Fitting a nanobody to the helices of Ycf3

How can a few protein loops cover a surface that mixes oily side chains with polar and charged ones, without leaving a buried polar group short of a partner? That is the problem posed by this largely helical site on Ycf3, a photosystem I assembly protein from Microcystis aeruginosa. All structures and effects described here are predictions, and none rests on a binding measurement.

Target sequence: MAYLNRGVLYYHQQQEPDLALSDYNQAININPREAQAYANRGVLYYYRQEREKAIRDLRQAAELFRQQGDAFYEEIMKVLRELGAV

Starting nanobody: QVQLVESGGGLVQAGGSLRLSCAASGYTFSIFGMGWYRQAPGKERELVAGIQSFSSSTYYADSVKGRFTISRDNAKNTVYLQMNSLKPEDTAVYYCAAGLLGGRGETYWGQGTQVTVSS

This is the structural model for those sequences.
């Protein structure tokens, strides 16, 4: 949780993508089932033009949201469809 | 590509409330992190509130915590800032921003909406 929130701070205040990436990686290491961390990393990879890594992470986030019954599943699926990844 | 249009600013007495809206158009609103910035005369633009993509996780500057609430409605491509218990020091132009992490990425800005809080 703390690393996830710090990654958001880097994204909005300091625009430090390598630090945000490091925090998302650490959040996943601590909790490999944290859907939000995969979603955030997927978004970051998308904007770094690392499309394959973005889609991989967004698919993982979608599956975790689906298993948890989280409505963000539909929002990620919308993005995956727009990317041609479903 | 992404266009952001703010609304809801105005003149309000201290203690009052305003709700700012930011309507987004263009591609893939849901993937953007969204934020509200403000800039008072003679001051640097500061991040006031932010909300991530695919999340209810939010950020607030210390000066507005407990008074301001950011939210987003992806079905309407809209982000909101509910501002309660307004103070004269909240007077500023408020800007909606769609944020991309990374120095090469784009931050998309709205035109700004004036909020003036009178004592």
């Amino acid at each position: 949780m703390a690393y996830l929130n710090r990654g958001v701070l880097y994204y909005h205040q300091q625009q430090e993508p390598d630090l945000a990436l490091s925090d998302y990686n650490q959040a996943i290491n601590i909790n490999p089932r944290e859907a939000q961390a995969y979603a955030n990393r997927g978004v970051l990879y998308y904007y770094r033009q690392e499309r394959e890594k973005a889609i991989r992470d967004l698919r993982q986030a979608a599956e975790l949201f689906r298993q948890q019954g989280d409505a963000f599943y539909e929002e990620i699926m919308k993005v995956l469809r727009e990317l041609g990844a479903v | 590509q992404v266009q952001l249009v703010e609304s809801g600013g105005g003149l309000v007495q201290a203690g009052g409330s305003l709700r700012l809206s930011c309507a987004a158009s263009g591609y893939t609103f849901s993937i953007f992190g969204m934020g509200w910035y403000r800039q008072a005369p003679g001051k640097e633009r500061e991040l006031v509130a932010g909300i991530q993509s695919f999340s209810s996780s939010t950020y607030y500057a210390d000066s507005v915590k407990g008074r301001f609430t950011i939210s987003r409605d992806n079905a309407k491509n809209t982000v909101y800032l509910q501002m309660n218990s307004l103070k004269p020091e909240d007077t500023a132009v408020y800007y909606c921003a769609a944020g991309l992490l990374g120095g090469r990425g784009e931050t998309y800005w709205g035109q700004g909406t004036q909020v003036t809080v009178s004592s």

Residues are numbered sequentially along each chain, without an antibody numbering scheme. Every change is made in the binder's working design, the best so far, and is judged against it. Residues belong to the binder unless marked as the target's.

Would Tyr27Arg and Phe32Tyr in CDR1, with Arg104Val in CDR3, make predicted binding worse or better? Better. Tyr27 only grazed target Glu82, whereas arginine hydrogen-bonds to its backbone. Tyr32 rests on target Tyr47 as phenylalanine did. Arg104 had no stable partner, and valine lightly touches target Tyr47 and Arg48. Removing a positive charge near that arginine may help, though no single change can be credited. All three enter the working design.

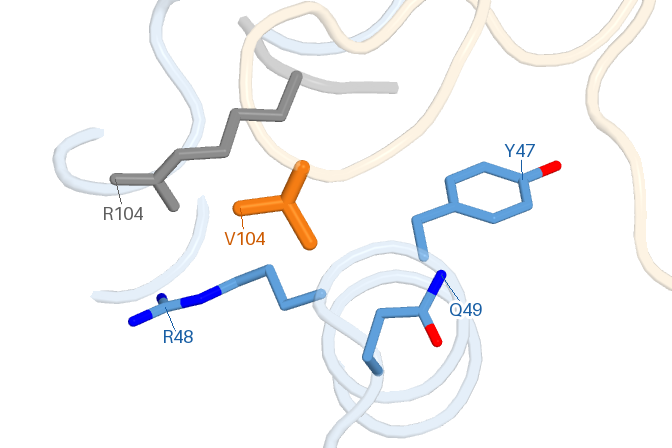
Arg104Val beside target Tyr47, Arg48 and Gln49, with the old side chain gray, the new one orange and the target blue. The close-ups each come from a single predicted structure, whose polar contacts are dashed; the text counts only contacts that most of the models share.

Do Arg27Tyr, Gln52Asn and Val104Arg weaken the modelled interaction? Yes, greatly, and no reliable pose emerges. Two are reversals, removing the arginine that bonded to target Glu82 and the valine near target Tyr47. In CDR2, the shorter asparagine may also fall short of target Val8, which Gln52 touched.

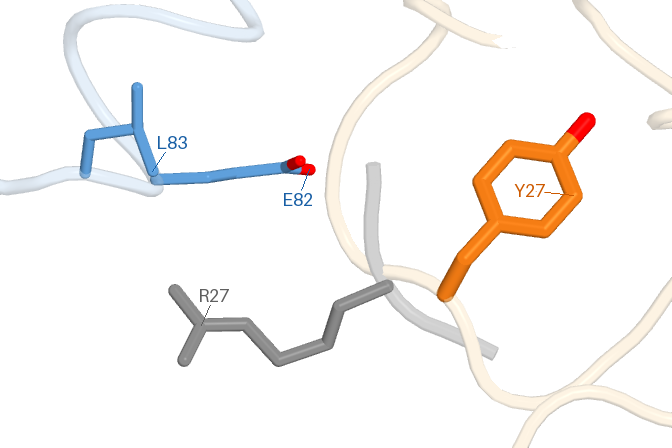
Arg27Tyr near target Glu82 and Leu83, overlaid on the earlier pose.

True or false: a variant with Phe54Tyr, Ser55Pro and Leu100Val is predicted to bind less tightly. True, by a wide margin, and its placement is uncertain. Phe54 in CDR2 lay among target Ala39, Val43, Glu75, Ile76 and Val79, a mostly nonpolar pocket where a hydroxyl could be costly. Proline restricts the neighboring backbone, and valine has less reach than Leu100, which lay against target Tyr11.

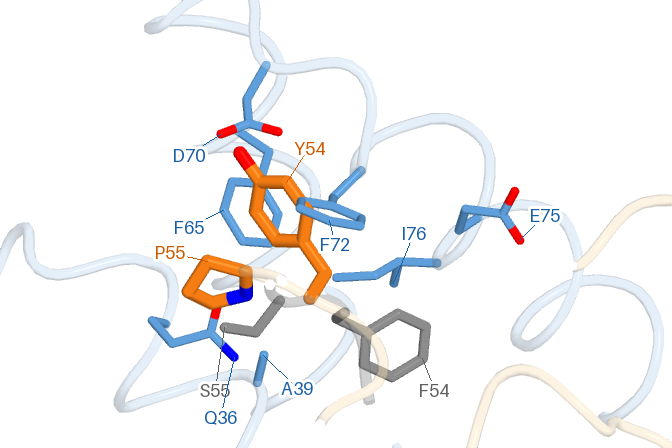
Phe54Tyr and Ser55Pro overlaid on the earlier pose, near target Gln36, Ala39, Phe72 and Ile76.

Does the Ser56Pro, Leu101Glu variant outperform the working design at predicted binding? Yes, and both changes are kept. Proline packs against target Phe72, which serine merely brushed, a natural pairing of nonpolar rings. Leu101 hardly reached target Tyr11, while Glu101 sits against target Asn40 and makes a backbone hydrogen bond to target Tyr24. The pose shifts, giving Gln52 hydrogen bonds to target Asn5 and Gln36 but loosening CDR1 from target Tyr46 and Tyr47.

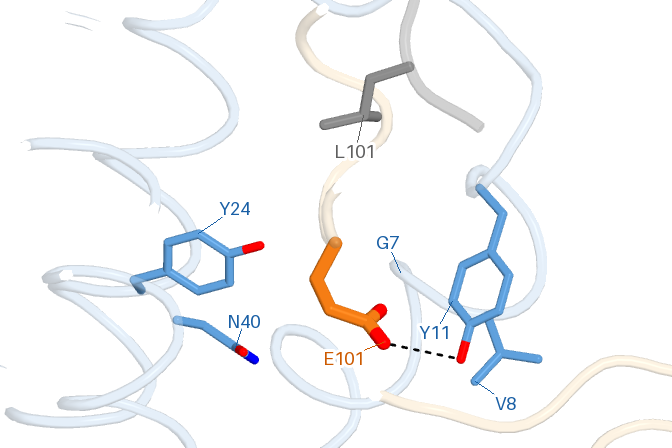
Leu101Glu near target Tyr11, Tyr24 and Asn40, with the old binder overlaid on the new pose.

Would Ser53Pro with Leu100Thr make modelled binding worse or better? Much worse. Proline preserves the backbone hydrogen bond to target Gln36, and threonine keeps leucine's contact with target Tyr47 but loses target Val43. Although CDR1 regains target Tyr47, Gln52 loses its hydrogen bonds and Pro56 leaves target Phe72, suggesting that CDR2 has been disturbed.

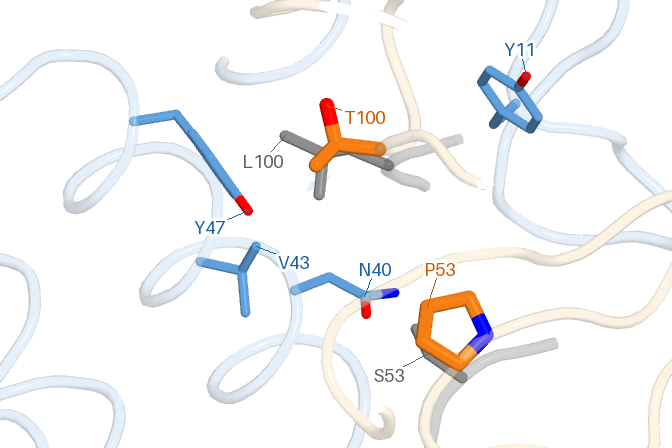
Leu100Thr and Ser53Pro with target Tyr11, Asn40, Val43 and Tyr47.

Are Pro56Gly and Val104Tyr expected to weaken the interaction? Yes, severely, leaving no trustworthy pose. Glycine removes the ring that lay on target Phe72 and frees the backbone. Tyrosine may be too large where Val104 fitted against target Leu44 and Tyr47.

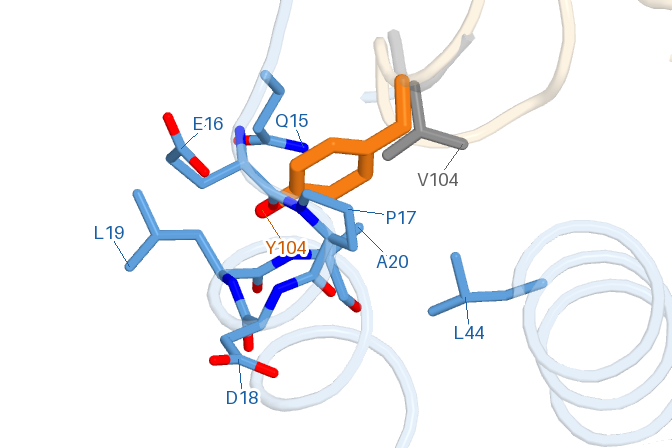
Val104Tyr overlaid on the earlier pose, near target Gln15, Pro17 and Leu44.

True or false: Ser53Leu, Phe54Tyr and Ser55Thr together lower predicted affinity. True, and sharply, with no dependable pose. Both serines adjoined target Gln36, so larger replacements may crowd it. Tyrosine again brings a hydroxyl to the pocket by target Ala39 and Ile76, though its own effect is not isolated.

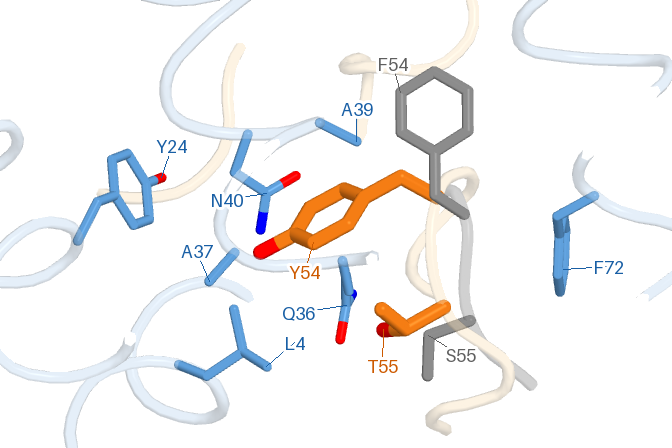
Phe54Tyr and Ser55Thr overlaid on the earlier pose, near target Gln36, Ala39 and Phe72.

Does a variant with Ile51Leu, Phe54Thr and Val104Thr outperform the working design in prediction? No, it falls far short and cannot be placed confidently. Ile51 scarcely met target Tyr11, so the threonines are likelier culprits. One replaces the large ring between target Phe72 and Ile76, and the other adds polarity where valine met target Leu44.

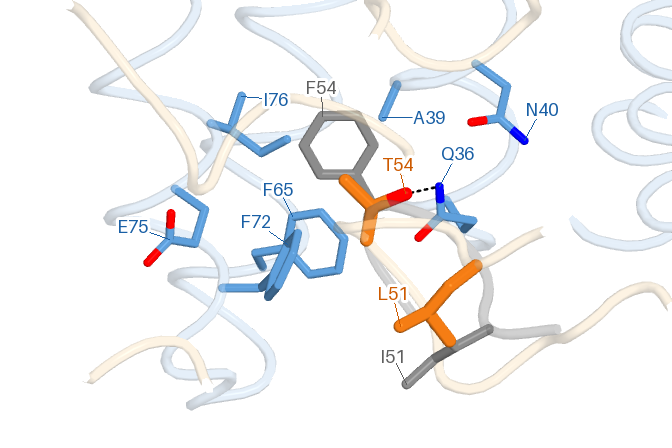
Phe54Thr and Ile51Leu, with target Ala39, Phe65, Phe72 and Ile76.

Would pairing Arg27Tyr with Pro56Gly make computed binding worse or better? Far worse, with no credible pose. Arg27 forms a salt bridge with target Glu82 in the working design, which neutral tyrosine cannot replace, and glycine gives up proline's packing on target Phe72. Either loss could matter.

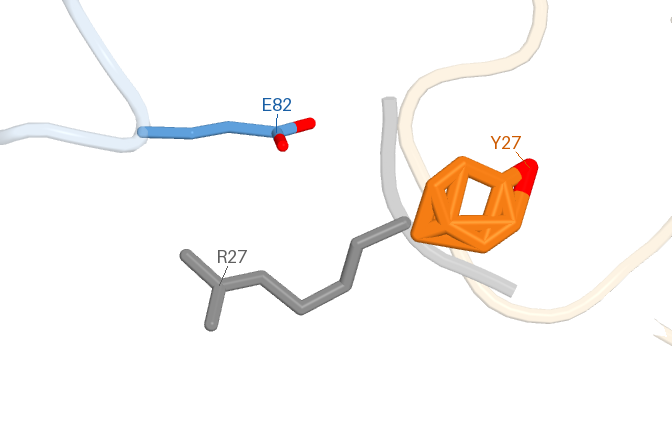
Arg27Tyr beside target Glu82.

Do Gly99Tyr and Glu101Tyr in CDR3 weaken the predicted interaction? Yes, considerably. Tyr99 trades glycine's faint contact with target Tyr11 and His12 for an equally faint one with target Val8. Tyr101 keeps glutamate's contacts, adds packing on target Gly7 and Tyr24, and hydrogen-bonds to the backbone of target Leu4. However, Gly102 and Gly103 lose their backbone bonds to target Gln15, so the bulk may displace the loop.

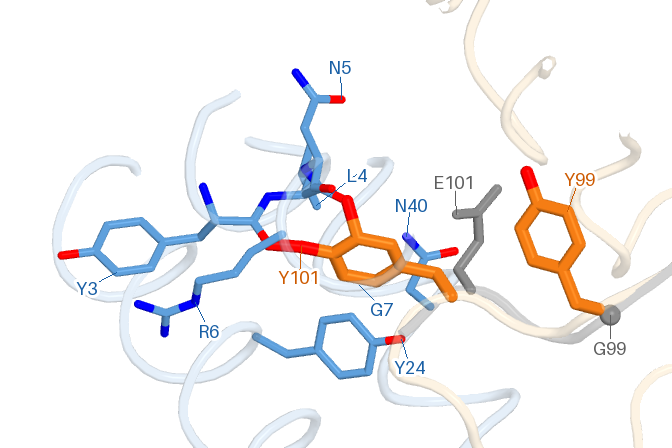
Glu101Tyr and Gly99Tyr with target Leu4, Gly7, Tyr24 and Asn40.

True or false: the Gly35Asp, Pro56Trp, Gly105Ile variant is modelled to bind less tightly. True, much less, and its pose is unresolved. Gly35 lay near target Tyr11 and His12, and Gly105 made a backbone hydrogen bond to target Gln14. Side chains there may not fit, and tryptophan needs far more room beside target Phe72 than proline did.

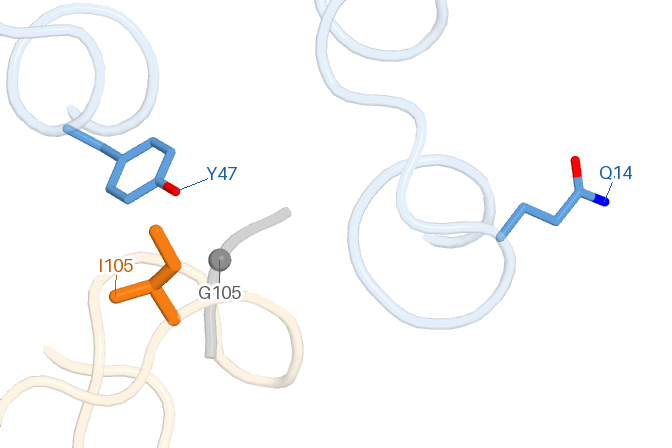
Gly105Ile near target Gln14 and Tyr47.

Are Pro56Val, Ala97Met and Gly105Leu predicted to outperform the working design? No, they underperform badly. Valine only skims target Phe72, and methionine, like alanine, finds no lasting partner. Leu105 exchanges the bond to target Gln14 for contacts with target Pro17 and Tyr47. These apparently fail to offset other losses, including Gln52's bond to target Asn5 and Glu101's hold on target Tyr24 and Asn40.

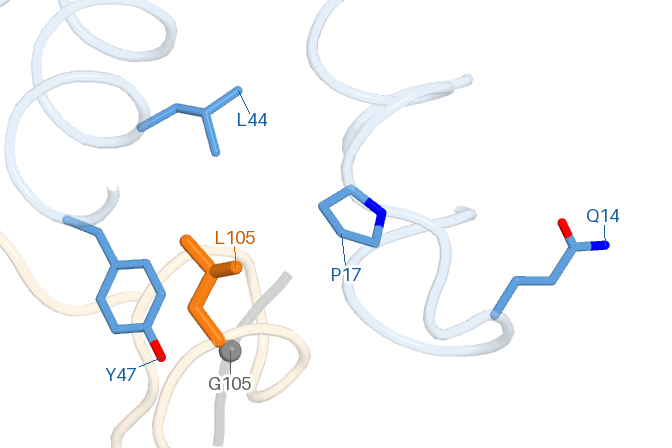
Gly105Leu among target Gln14, Pro17, Leu44 and Tyr47.

Would Ser30Gly, Gly33Glu and Leu100Thr make predicted binding worse or better? Better, and all three join the working design. Gly33 barely reached target Tyr11, but glutamate lies against target His12, hydrogen-bonds to it, and makes a backbone bond to target Tyr47. Gly30 gives up serine's contact with target Glu75, and Thr100 gives up leucine's with target Val43 and Tyr47. The pose shifts, so Thr28, Ile31 and Tyr32 settle on target Leu83, Tyr46 and Tyr47 respectively, while Gln52 and Ser53 lose hydrogen bonds. Glu33 is a plausible driver, but is not isolated. Leu100Thr earlier appeared in a losing variant, so its context evidently matters.

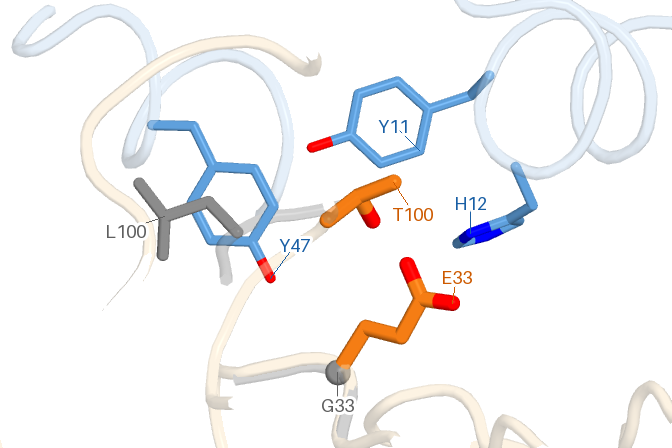
Gly33Glu and Leu100Thr near target Tyr11, His12 and Tyr47, with the old binder overlaid on the new pose.

Do Gly30Ser, Glu33Asp and Gly102Ile weaken the computed interaction? Yes. In a shifted pose, the shorter aspartate leaves target His12 and forms a salt bridge with target Arg6. Ser30 makes only glancing contacts, and Ile102 packs against target Tyr10, Gln14 and Pro17 where glycine brushed target Gln15. Charge alone may not substitute for glutamate's reach.

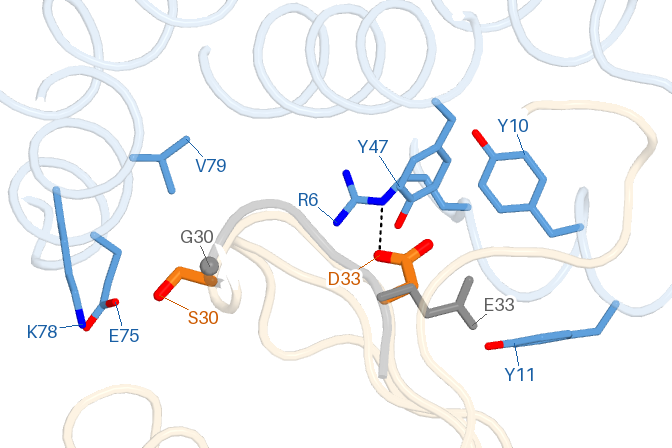
Glu33Asp and Gly30Ser with target Arg6, Tyr47, Glu75 and Val79.

True or false: Thr28Tyr, Gly30Ser and Ser53His reduce predicted affinity. True, substantially. Tyr28 stays on target Glu82 and Leu83 but loses threonine's hydrogen bond to target Tyr46. Ser30 bonds to target Glu75, and His53 gains contacts with target Gln36, Asn40 and Val43. The binder shifts, however, and Glu33 loses both target His12 and Tyr47, which probably outweighs those gains.

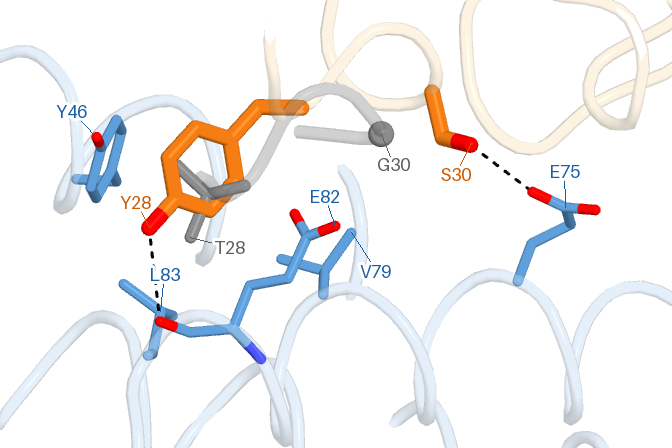
Thr28Tyr and Gly30Ser with target Tyr46, Glu75, Glu82 and Leu83.

Does the Ser55Tyr, Tyr59Trp variant outperform the working design at modelled binding? No, it underperforms. These CDR2 positions had only marginal contacts, and now Tyr55 leans on target Gln36 and Trp59 on target His12. Framework Asn74 loses its backbone bond to target Lys78, but otherwise the contacts do little to explain the decline.

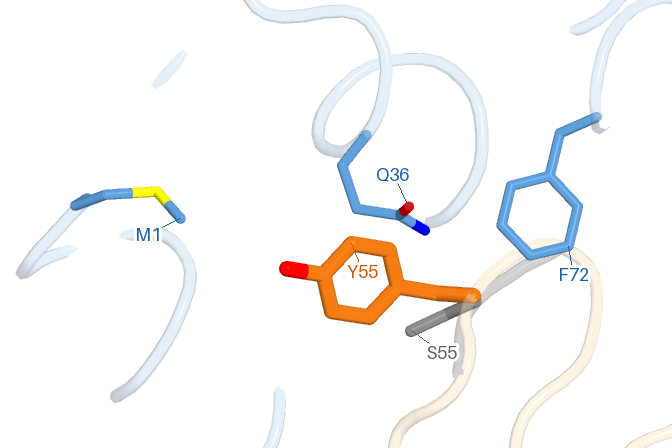
Ser55Tyr near target Met1, Gln36 and Phe72.

Would Pro56Tyr with Val104Leu make expected binding worse or better? Worse. Tyrosine still lies on target Phe72 but lacks proline's backbone restraint. Leucine keeps target Pro17 and Tyr47 while losing valine's contacts with target Tyr11 and Arg48, suggesting that shape matters here as well as oiliness.

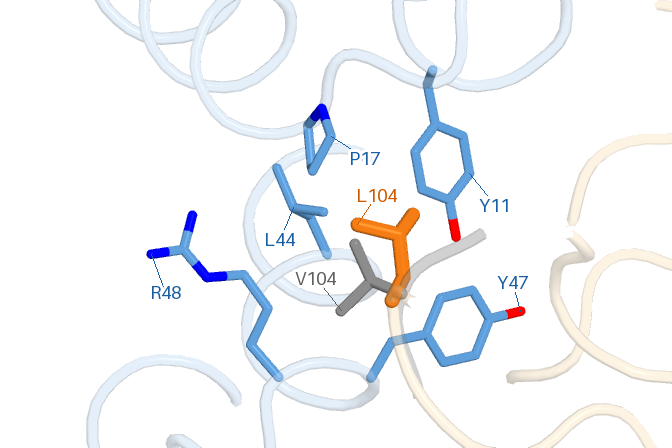
Val104Leu among target Tyr11, Pro17, Tyr47 and Arg48.

Do Phe54Ile, Val104Glu and Gly105Pro weaken the predicted interaction? Yes, drastically. Isoleucine retains target Val43 and Glu75 but loses target Ala39, Leu58, Ile76 and Val79, apparently underfilling the pocket. Glu104 holds none of valine's partners, and Pro105 contributes as little contact as glycine did. As the pose moves, Thr28 and Ile31 slip from target Leu83 and Tyr46.

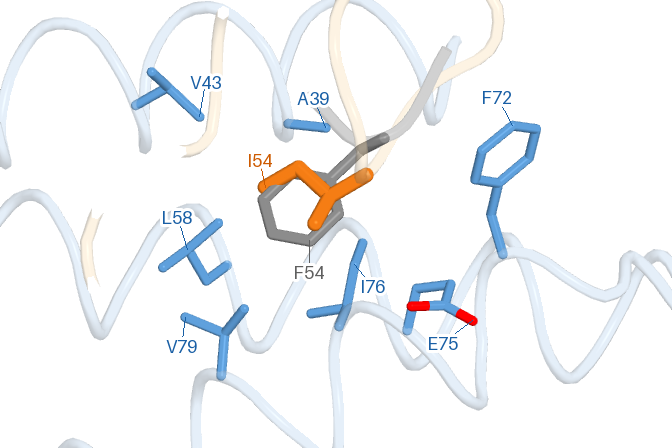
Phe54Ile among target Ala39, Val43, Leu58, Glu75, Ile76 and Val79.

True or false: the Glu33Tyr, Gln52Lys, Glu101Leu variant is predicted to bind less tightly. True, far less, with no convincing pose. Glu33 and Gln52 both met target His12, and a bulky ring and a positive charge may suit that spot poorly. Glu101 by now only grazed target Gln15, making its replacement a less obvious cause.

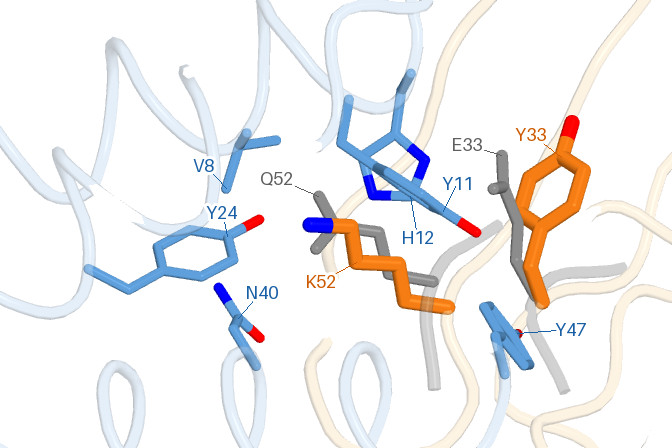
Glu33Tyr and Gln52Lys overlaid on the earlier pose, near target Val8, Tyr11, His12 and Tyr47.

The best design overall carries Tyr27Arg, Ser30Gly, Phe32Tyr, Gly33Glu, Ser56Pro, Leu100Thr, Leu101Glu and Arg104Val. It is predicted to bind far better than the start, although confidence in its interface is only moderate.

Final nanobody: QVQLVESGGGLVQAGGSLRLSCAASGRTFGIYEMGWYRQAPGKERELVAGIQSFSPSTYYADSVKGRFTISRDNAKNTVYLQMNSLKPEDTAVYYCAAGTEGGVGETYWGQGTQVTVSS

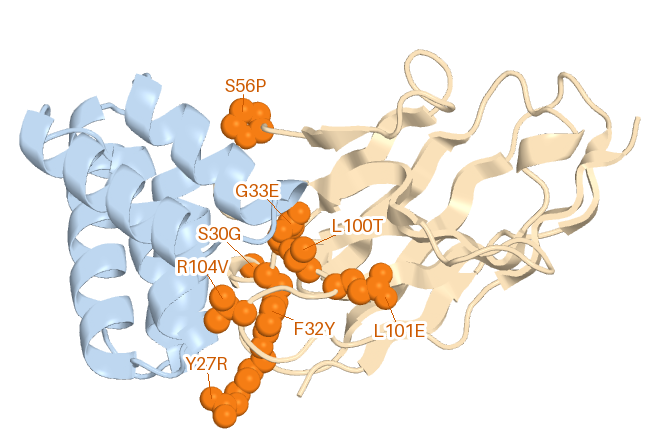
The final complex, with the target pale blue, the binder pale orange and the changed side chains as orange spheres.

What, then, does this target want? The predictions favor phenylalanine at binder position 54, in the pocket lined by target Ala39, Val43, Leu58, Ile76 and Val79, with Pro56 against target Phe72. They favor compact, nonpolar Val104 among target Tyr11, Pro17, Tyr47 and Arg48, and the polar reach of Glu33 and Gln52 toward target His12. In CDR1, Ile31 and Tyr32 cover target Tyr46 and Tyr47, while small, polar Thr28 bonds to target Tyr46 and Glu82. Framework Asn74 and Asn77 add hydrogen bonds around target Glu75 and Lys78. Arg27 is also favored, though it is not among the final pose's main contacts.

Because changes always came in groups, these preferences are inferences. The predictions argue against replacing Phe54, Pro56 or Val104, shortening Glu33, or loading the CDR3 glycines with bulk, and against gaining a contact at the cost of one that already holds a loop in place.